The starting design is a 64-residue minibinder, made of strands, loops and some helix, and it has no convincingly defined position on its target, an aspartate kinase from Pseudomonadota. All the structures and binding changes described here are computed predictions, and none has been observed in an experiment.

The target sequence, which may be one domain of the enzyme: MAGAAGRRLSGETDLVTLIAAMRPVLHAARYRFETGHAAPPDAFAIIHEDEATTIIAPAPDGNWARISLSVHSSLSAVGLSAAIAKALADRGISANIVAGYYHDHIFVQWDKRHEAMSALHILSETKS

The starting binder: VRLVPATAADVADEDMVAQLDPDDPLARLLPPGARPNFLYRNADGEEYLSYSRGGEIHYARVER

Structure prediction before any mutation:
Amino acid sequence: MAGAAGRRLSGETDLVTLIAAMRPVLHAARYRFETGHAAPPDAFAIIHEDEATTIIAPAPDGNWARISLSVHSSLSAVGLSAAIAKALADRGISANIVAGYYHDHIFVQWDKRHEAMSALHILSETKS
Amino acid sequence: VRLVPATAADVADEDMVAQLDPDDPLARLLPPGARPNFLYRNADGEEYLSYSRGGEIHYARVER
């Protein structure tokens, strides 16, 4: 008798659950997006593109804030990035979303960071 | 204790220190239909809060 396949889902996939549980966290550091050959040891992300390598890293004079979602979202989940991008766009906030294996990270302009946090807080409480 | 209207620019350099609990005494000072968001504080001990109302985000300074 074949047993049920052992499945371990890597992260949450249900959109309503993801939105309600996302619990955004605003990081204290400023970040900069730039191109270069040598990433600092504390680089958050290194993205190799055909034109050059993009580096996202902490920088005291950076103009970007990082918001991380505490929920462990699946890479296969549908709709979370769209909901976040819409909530921020409705308030005129540009969002750069980086999907980590475990968590999503949203980069917004530094002077918009508190408005972005409030927008995500409102989104999580409406359970859309 | 009272809330004095403020703007996003007033809190731009402040640290966000906590989510404002709906049961917090400060939340009772909010106008009808408001939902509490966050608390902010600077190094000088000045306090601000944010709340949502009618789909808009509002800020206030806390005067103790």

The first mutant carries Glu14Leu, in a binder loop. What this edit produces is tighter predicted binding. The binder now settles into a definite position, with the backbone of its Leu14 hydrogen bonded to the target's His114. Since that bond doesn't use the side chain, the benefit may be indirect, perhaps from shedding a charge or changing the loop's preferred shape. This mutant becomes the running best.

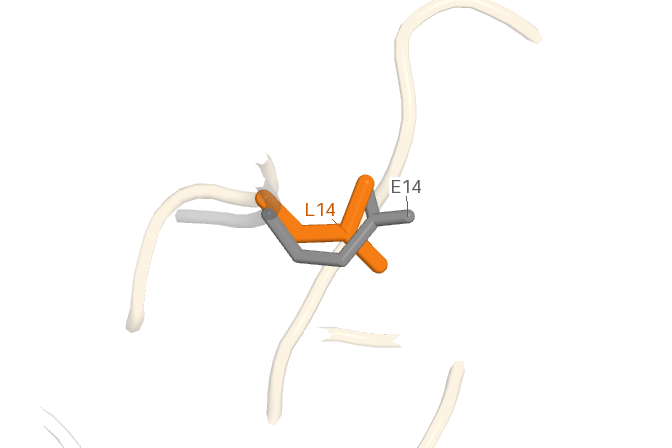
Glu14Leu, with the old side chain in gray and the new in orange; target residues are blue in close-ups, though none is near enough to appear here. In every panel, a dashed line is a polar contact in that particular model; the text counts only contacts that most of the models share.

Next come Val11Tyr, in the binder's first helix, and Gln19Lys, in its second strand. My guess, going by the prediction, is that the pair weakens binding. Val11 has a backbone hydrogen bond to the target's His114, and Gln19 rests against the target's His121, but their replacements only graze those histidines. The binder's Met16 also loses His114, while its Ile57 shifts from the target's Glu115 to Ile122. Either edit could be responsible, and neither is kept.

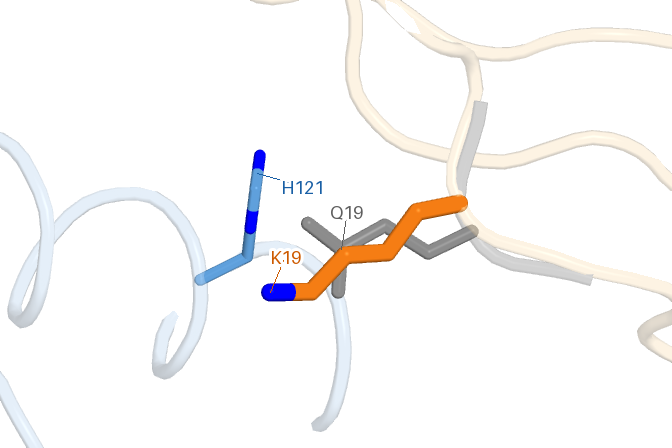
Gln19Lys beside the target's His121.

Were the binder to take on Asp13Thr in a loop and Ile57Thr in its fifth strand, the predicted result would be a large loss of binding. Asp13 only brushes the target's Arg113, whereas Ile57 lies against the target's Arg91, Glu115 and Ser118. With both changed, the binder has no reliable placement. A smaller, more polar threonine may fill the space of Ile57 poorly, though the paired edits can't be separated. Both are dropped.

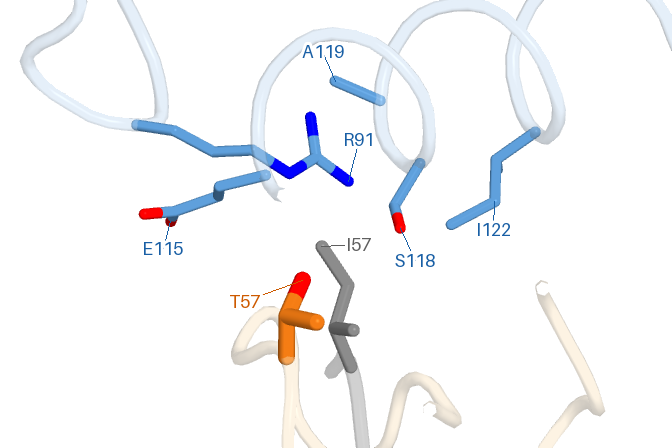
Ile57Thr among the target's Arg91, Glu115, Ser118, Ala119 and Ile122.

What Arg35Glu produces, in the binder's third strand, is far weaker predicted binding. Arg35 makes only glancing contact with the target's Glu125, yet the mutant no longer docks in a definite way. Charges act over a distance, so a plausible explanation is that an attraction to Glu125 turns into a repulsion. Arg35 stays.

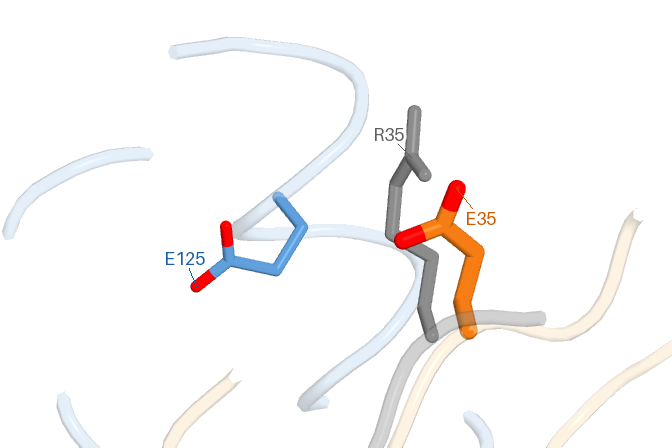
Arg35Glu near the target's Glu125.

My expectation from the modelling is that Met16His, a loop edit, greatly weakens binding. The binder's Met16 nestles against the target's Leu26, His114 and Met117, and with histidine there the complex loses its defined arrangement. A flexible chain has become a rigid polar ring, but the contacts alone don't establish why that costs so much. The edit is discarded.

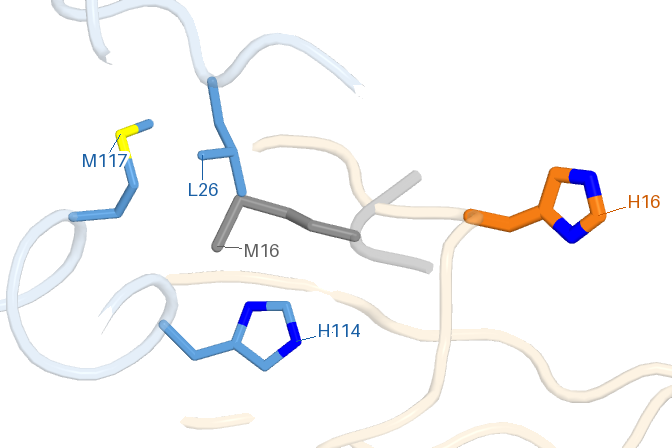
Met16His laid onto the earlier design's pose, with the target's Leu26, His114 and Met117.

If the binder took on Leu14Phe together with Tyr40Leu, in its third strand, the computed result would be a steep loss of binding. Both original residues meet the target's His114, Leu14 through a backbone hydrogen bond and Tyr40 by packing. The mutant finds no dependable position. Extra bulk in the loop or the loss of the strand's aromatic ring could each be to blame, and the running best is unchanged.

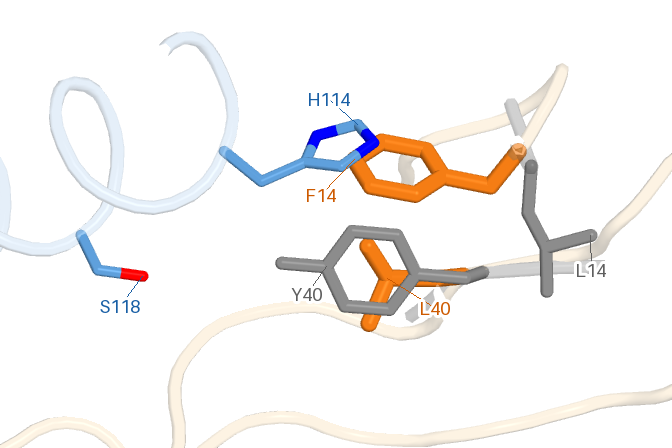
Leu14Phe and Tyr40Leu laid onto the earlier design's pose, with the target's His114 and Ser118.

What Met16Trp brings is weaker modelled binding. Tryptophan keeps methionine's contacts with the target's Leu26 and Met117 and adds Val25, but gives up His114. Farther off, the binder's Gly55 loses its backbone hydrogen bond to the target's Arg91, and its Ile57 trades Arg91 and Glu115 for Ile122. The large ring seems to nudge the binder out of place, so it isn't kept.

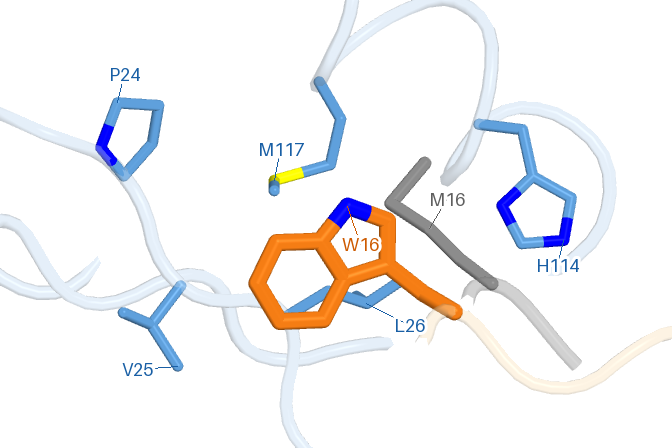
Met16Trp with the target's Pro24, Val25, Leu26, His114 and Met117.

My reading of the prediction is that Ala12Gln, in the first helix, and Asn37Leu, in the third strand, together strengthen binding. Gln12 retains alanine's backbone hydrogen bond to the target's Arg113, and its longer side chain reaches the target's Asp111. Leu37 leans on the target's His121 as asparagine does, but offers the ring a greasier surface. Either edit could supply the gain, which comes even as the binder's Ile57 parts from the target's Glu115. Both join the running best.

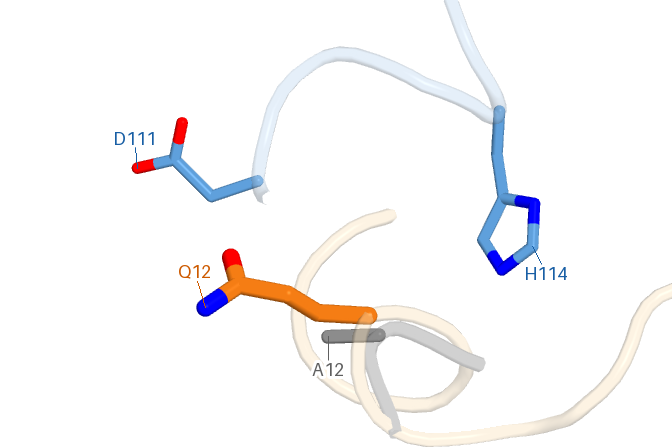
Ala12Gln with the target's Asp111 and His114.

Were the binder to adopt Met16Asp, the result would be an improvement in predicted binding. Methionine's packing against the target's Leu26, His114 and Met117 disappears, and aspartate makes no lasting contact of its own. However, the binder's neighboring Asp15 gains a salt bridge to the target's Arg113. The short, acidic residue may help the loop turn toward that arginine in a way that histidine and tryptophan don't. The edit is carried forward.

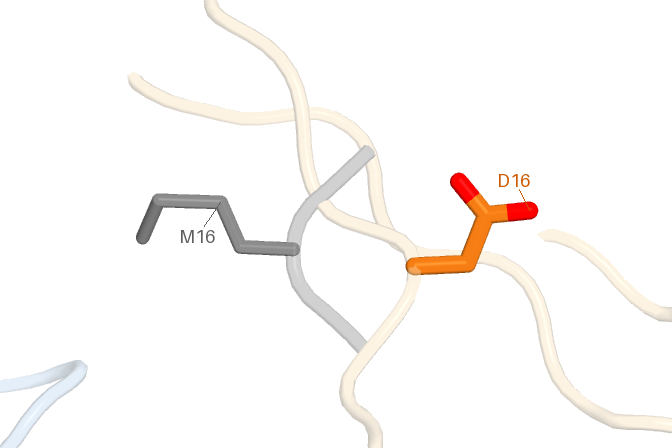
Met16Asp, with the old binder laid onto the new pose and no target residue close enough to draw.

What Leu14Tyr produces, where the target is concerned, is much weaker computed binding. Tyrosine preserves leucine's backbone hydrogen bonds to the target's Arg113 and His114, and the binder's Gln12 even gains a hydrogen bond to the backbone of the target's Asp111. The contacts don't explain the loss, though both aromatic residues tried here appear in mutants that fare badly. Leu14 remains.

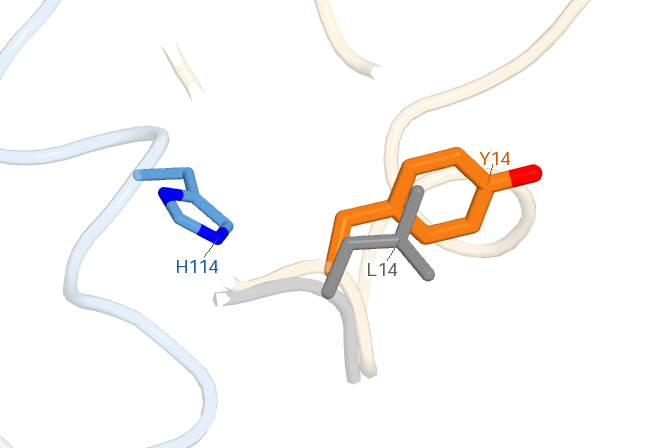
Leu14Tyr next to the target's His114.

My guess, following the model, is that Tyr40Gln sharply weakens binding. The binder's tyrosine sits against the target's His114, which glutamine hardly reaches. Elsewhere, the binder's Leu37 picks up the target's Ser118, while its Gln19 stops packing against His121. This single edit suggests that His114 is best met by a broad, flat ring, and the running best keeps its tyrosine.

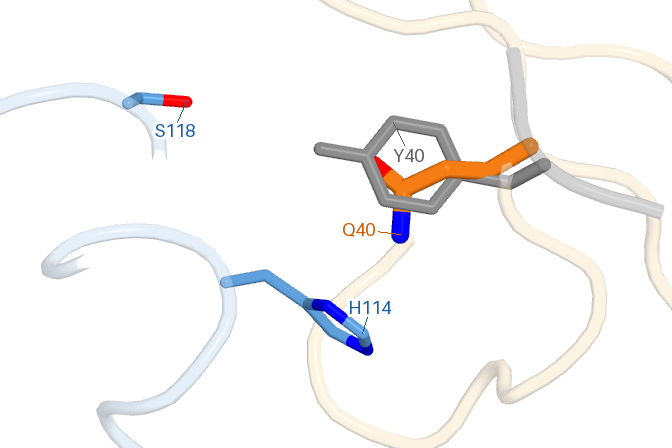
Tyr40Gln with the target's His114 and Ser118.

Were the binder to carry Tyr40Ile instead, the expected result would be a severe loss of binding. Where tyrosine gives a defined contact with the target's His114, isoleucine leaves the whole binder without a trustworthy position. Hydrophobicity alone appears insufficient, since a branched side chain lacks the reach and flat face of a ring. That also fits the earlier mutant containing Tyr40Leu. This edit is set aside.

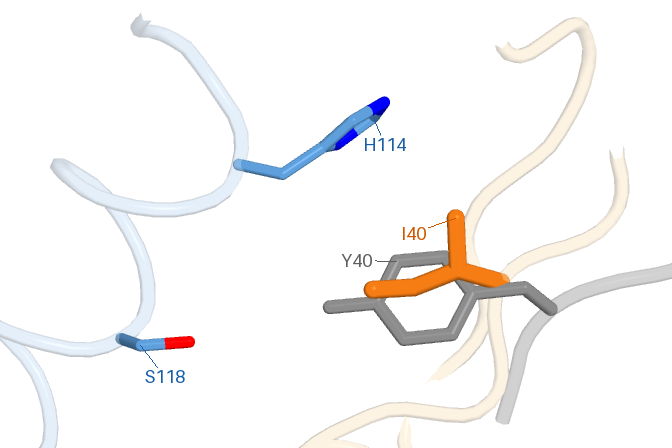
Tyr40Ile with the target's His114 and Ser118.

What Gln12Ala and Gln19Glu produce together is roughly unaltered predicted binding. Ala12 loses the packing against the target's Asp111 but holds the backbone bond to Arg113. Glu19 still hydrogen bonds to the target's His121, without glutamine's packing, and the binder's Arg35 loses a salt bridge to the target's Glu125. The lost contacts may be worth little, or the edits may offset each other. Neither is adopted.

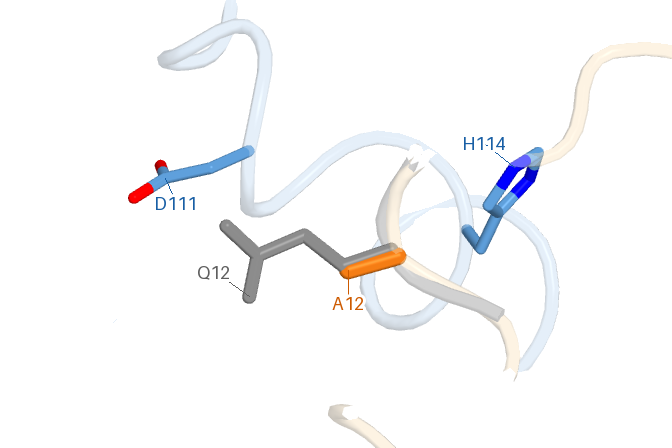
Gln12Ala with the target's Asp111 and His114.

I expect from the computation that Ser52Ala, in the binder's fourth strand, weakens binding. Serine and alanine both touch the target's Ile122, so the contacts offer no clear explanation. The edit removes only a hydroxyl group, which hints that some polarity is useful here. The running best retains Ser52.

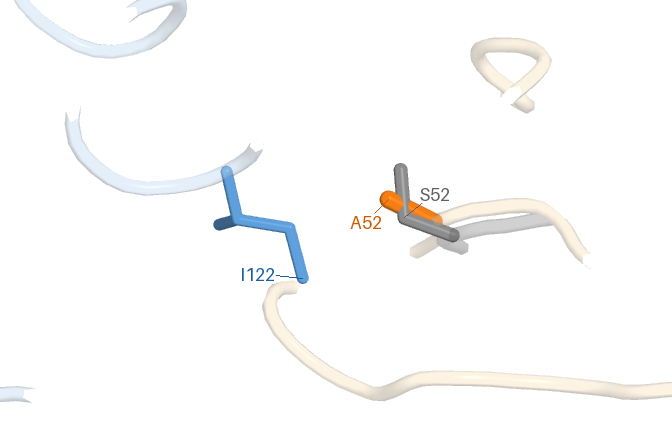
Ser52Ala beside the target's Ile122.

Were the binder to take on Leu37His and Asn42Asp, both in its third strand, the modelled result would be better binding. Like leucine, His37 lies against the target's His121 and Ile122, but it also packs against Ser118 and hydrogen bonds to both Ser118 and Glu125. The binder's Ser52 gains a hydrogen bond to Glu125 too, while its Arg35 loses the salt bridge there and its Gln19 stops packing against His121.

Binder position 42 has no persistent target contact before or after. That makes histidine the likelier contributor, although an effect of the added charge can't be excluded. Both edits enter the running best.

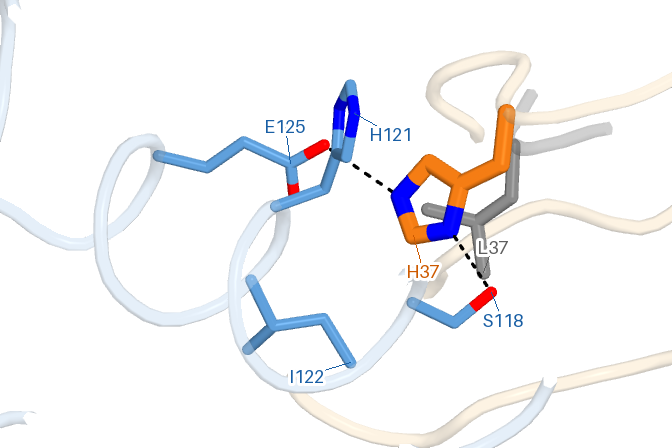
Leu37His among the target's Ser118, His121, Ile122 and Glu125.

What His37Gln yields is far weaker predicted binding. Glutamine still packs against and hydrogen bonds to the target's Ser118, even adding a bond to its backbone, but it lets go of His121, Ile122 and Glu125. Histidine's advantage seems to be that one ring combines the packing that leucine offers with two nitrogens able to form hydrogen bonds. His37 stays.

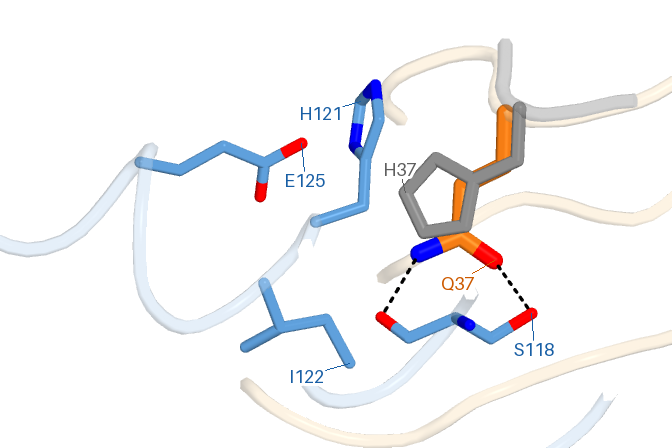
His37Gln among the target's Ser118, His121, Ile122 and Glu125.

My guess from the prediction is that Val17Leu, in the binder's second strand, weakens binding by a wide margin. Both side chains rest on the target's His114, so no lost contact accounts for it. Valine branches close to the backbone and favors strands, and the longer leucine may suit the strand or the available space less well. The edit is left out.

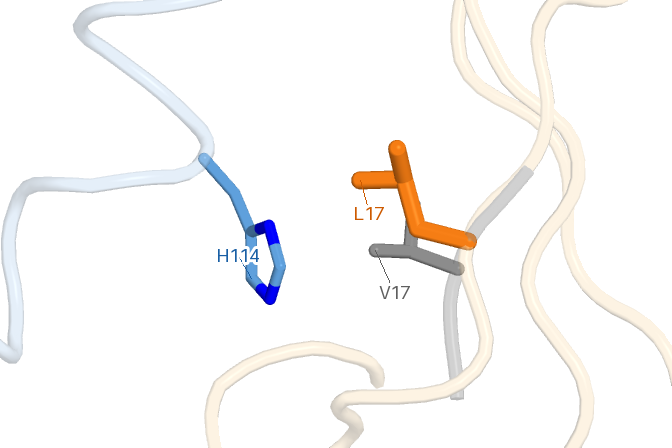
Val17Leu against the target's His114.

The best design overall differs from the start by Ala12Gln, Glu14Leu, Met16Asp, Asn37His and Asn42Asp. It is predicted to bind far better than the starting design, through a confidently modelled interface.

Its sequence: VRLVPATAADVQDLDDVAQLDPDDPLARLLPPGARPHFLYRDADGEEYLSYSRGGEIHYARVER

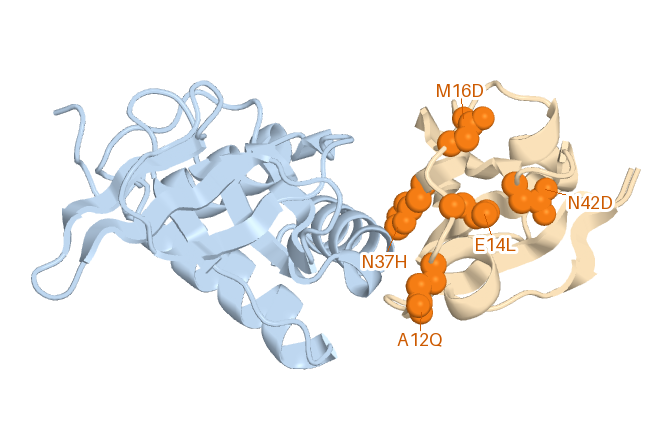
The whole final complex, with the target in pale blue, the binder in pale orange and the side chains that differ from the start as orange spheres.

The predictions favor a binder that follows the target's helical surface from Asp111 to Glu125. At one end, the backbones of binder residues 12 and 14 hydrogen bond to the target's Arg113, which also forms a salt bridge with the binder's Asp15. The target's His114 is met by the Leu14 backbone, a compact valine at binder position 17 and an aromatic tyrosine at 40. In the binder's loop, leucine does best at 14 and aspartate at 16, apparently for indirect reasons.

Farther along, the favored design has histidine at 37, packing and hydrogen bonding across the target's Ser118, His121, Ile122 and Glu125, with a small hydroxyl-bearing serine at 52 and arginine at 35 also meeting Glu125. The binder's Phe38 covers the target's Met117 and His121, its Gly55 backbone bonds to Arg91, and its Ile57 lies against Arg91, Ser118 and Ile122, though none of these three is tested by an edit of its own alone.

On the binder, the predictions argue against rings at 14 or 16, leucine at 17, a negative charge at 35, giving up the ring at 37 or 40, and removing the hydroxyl at 52.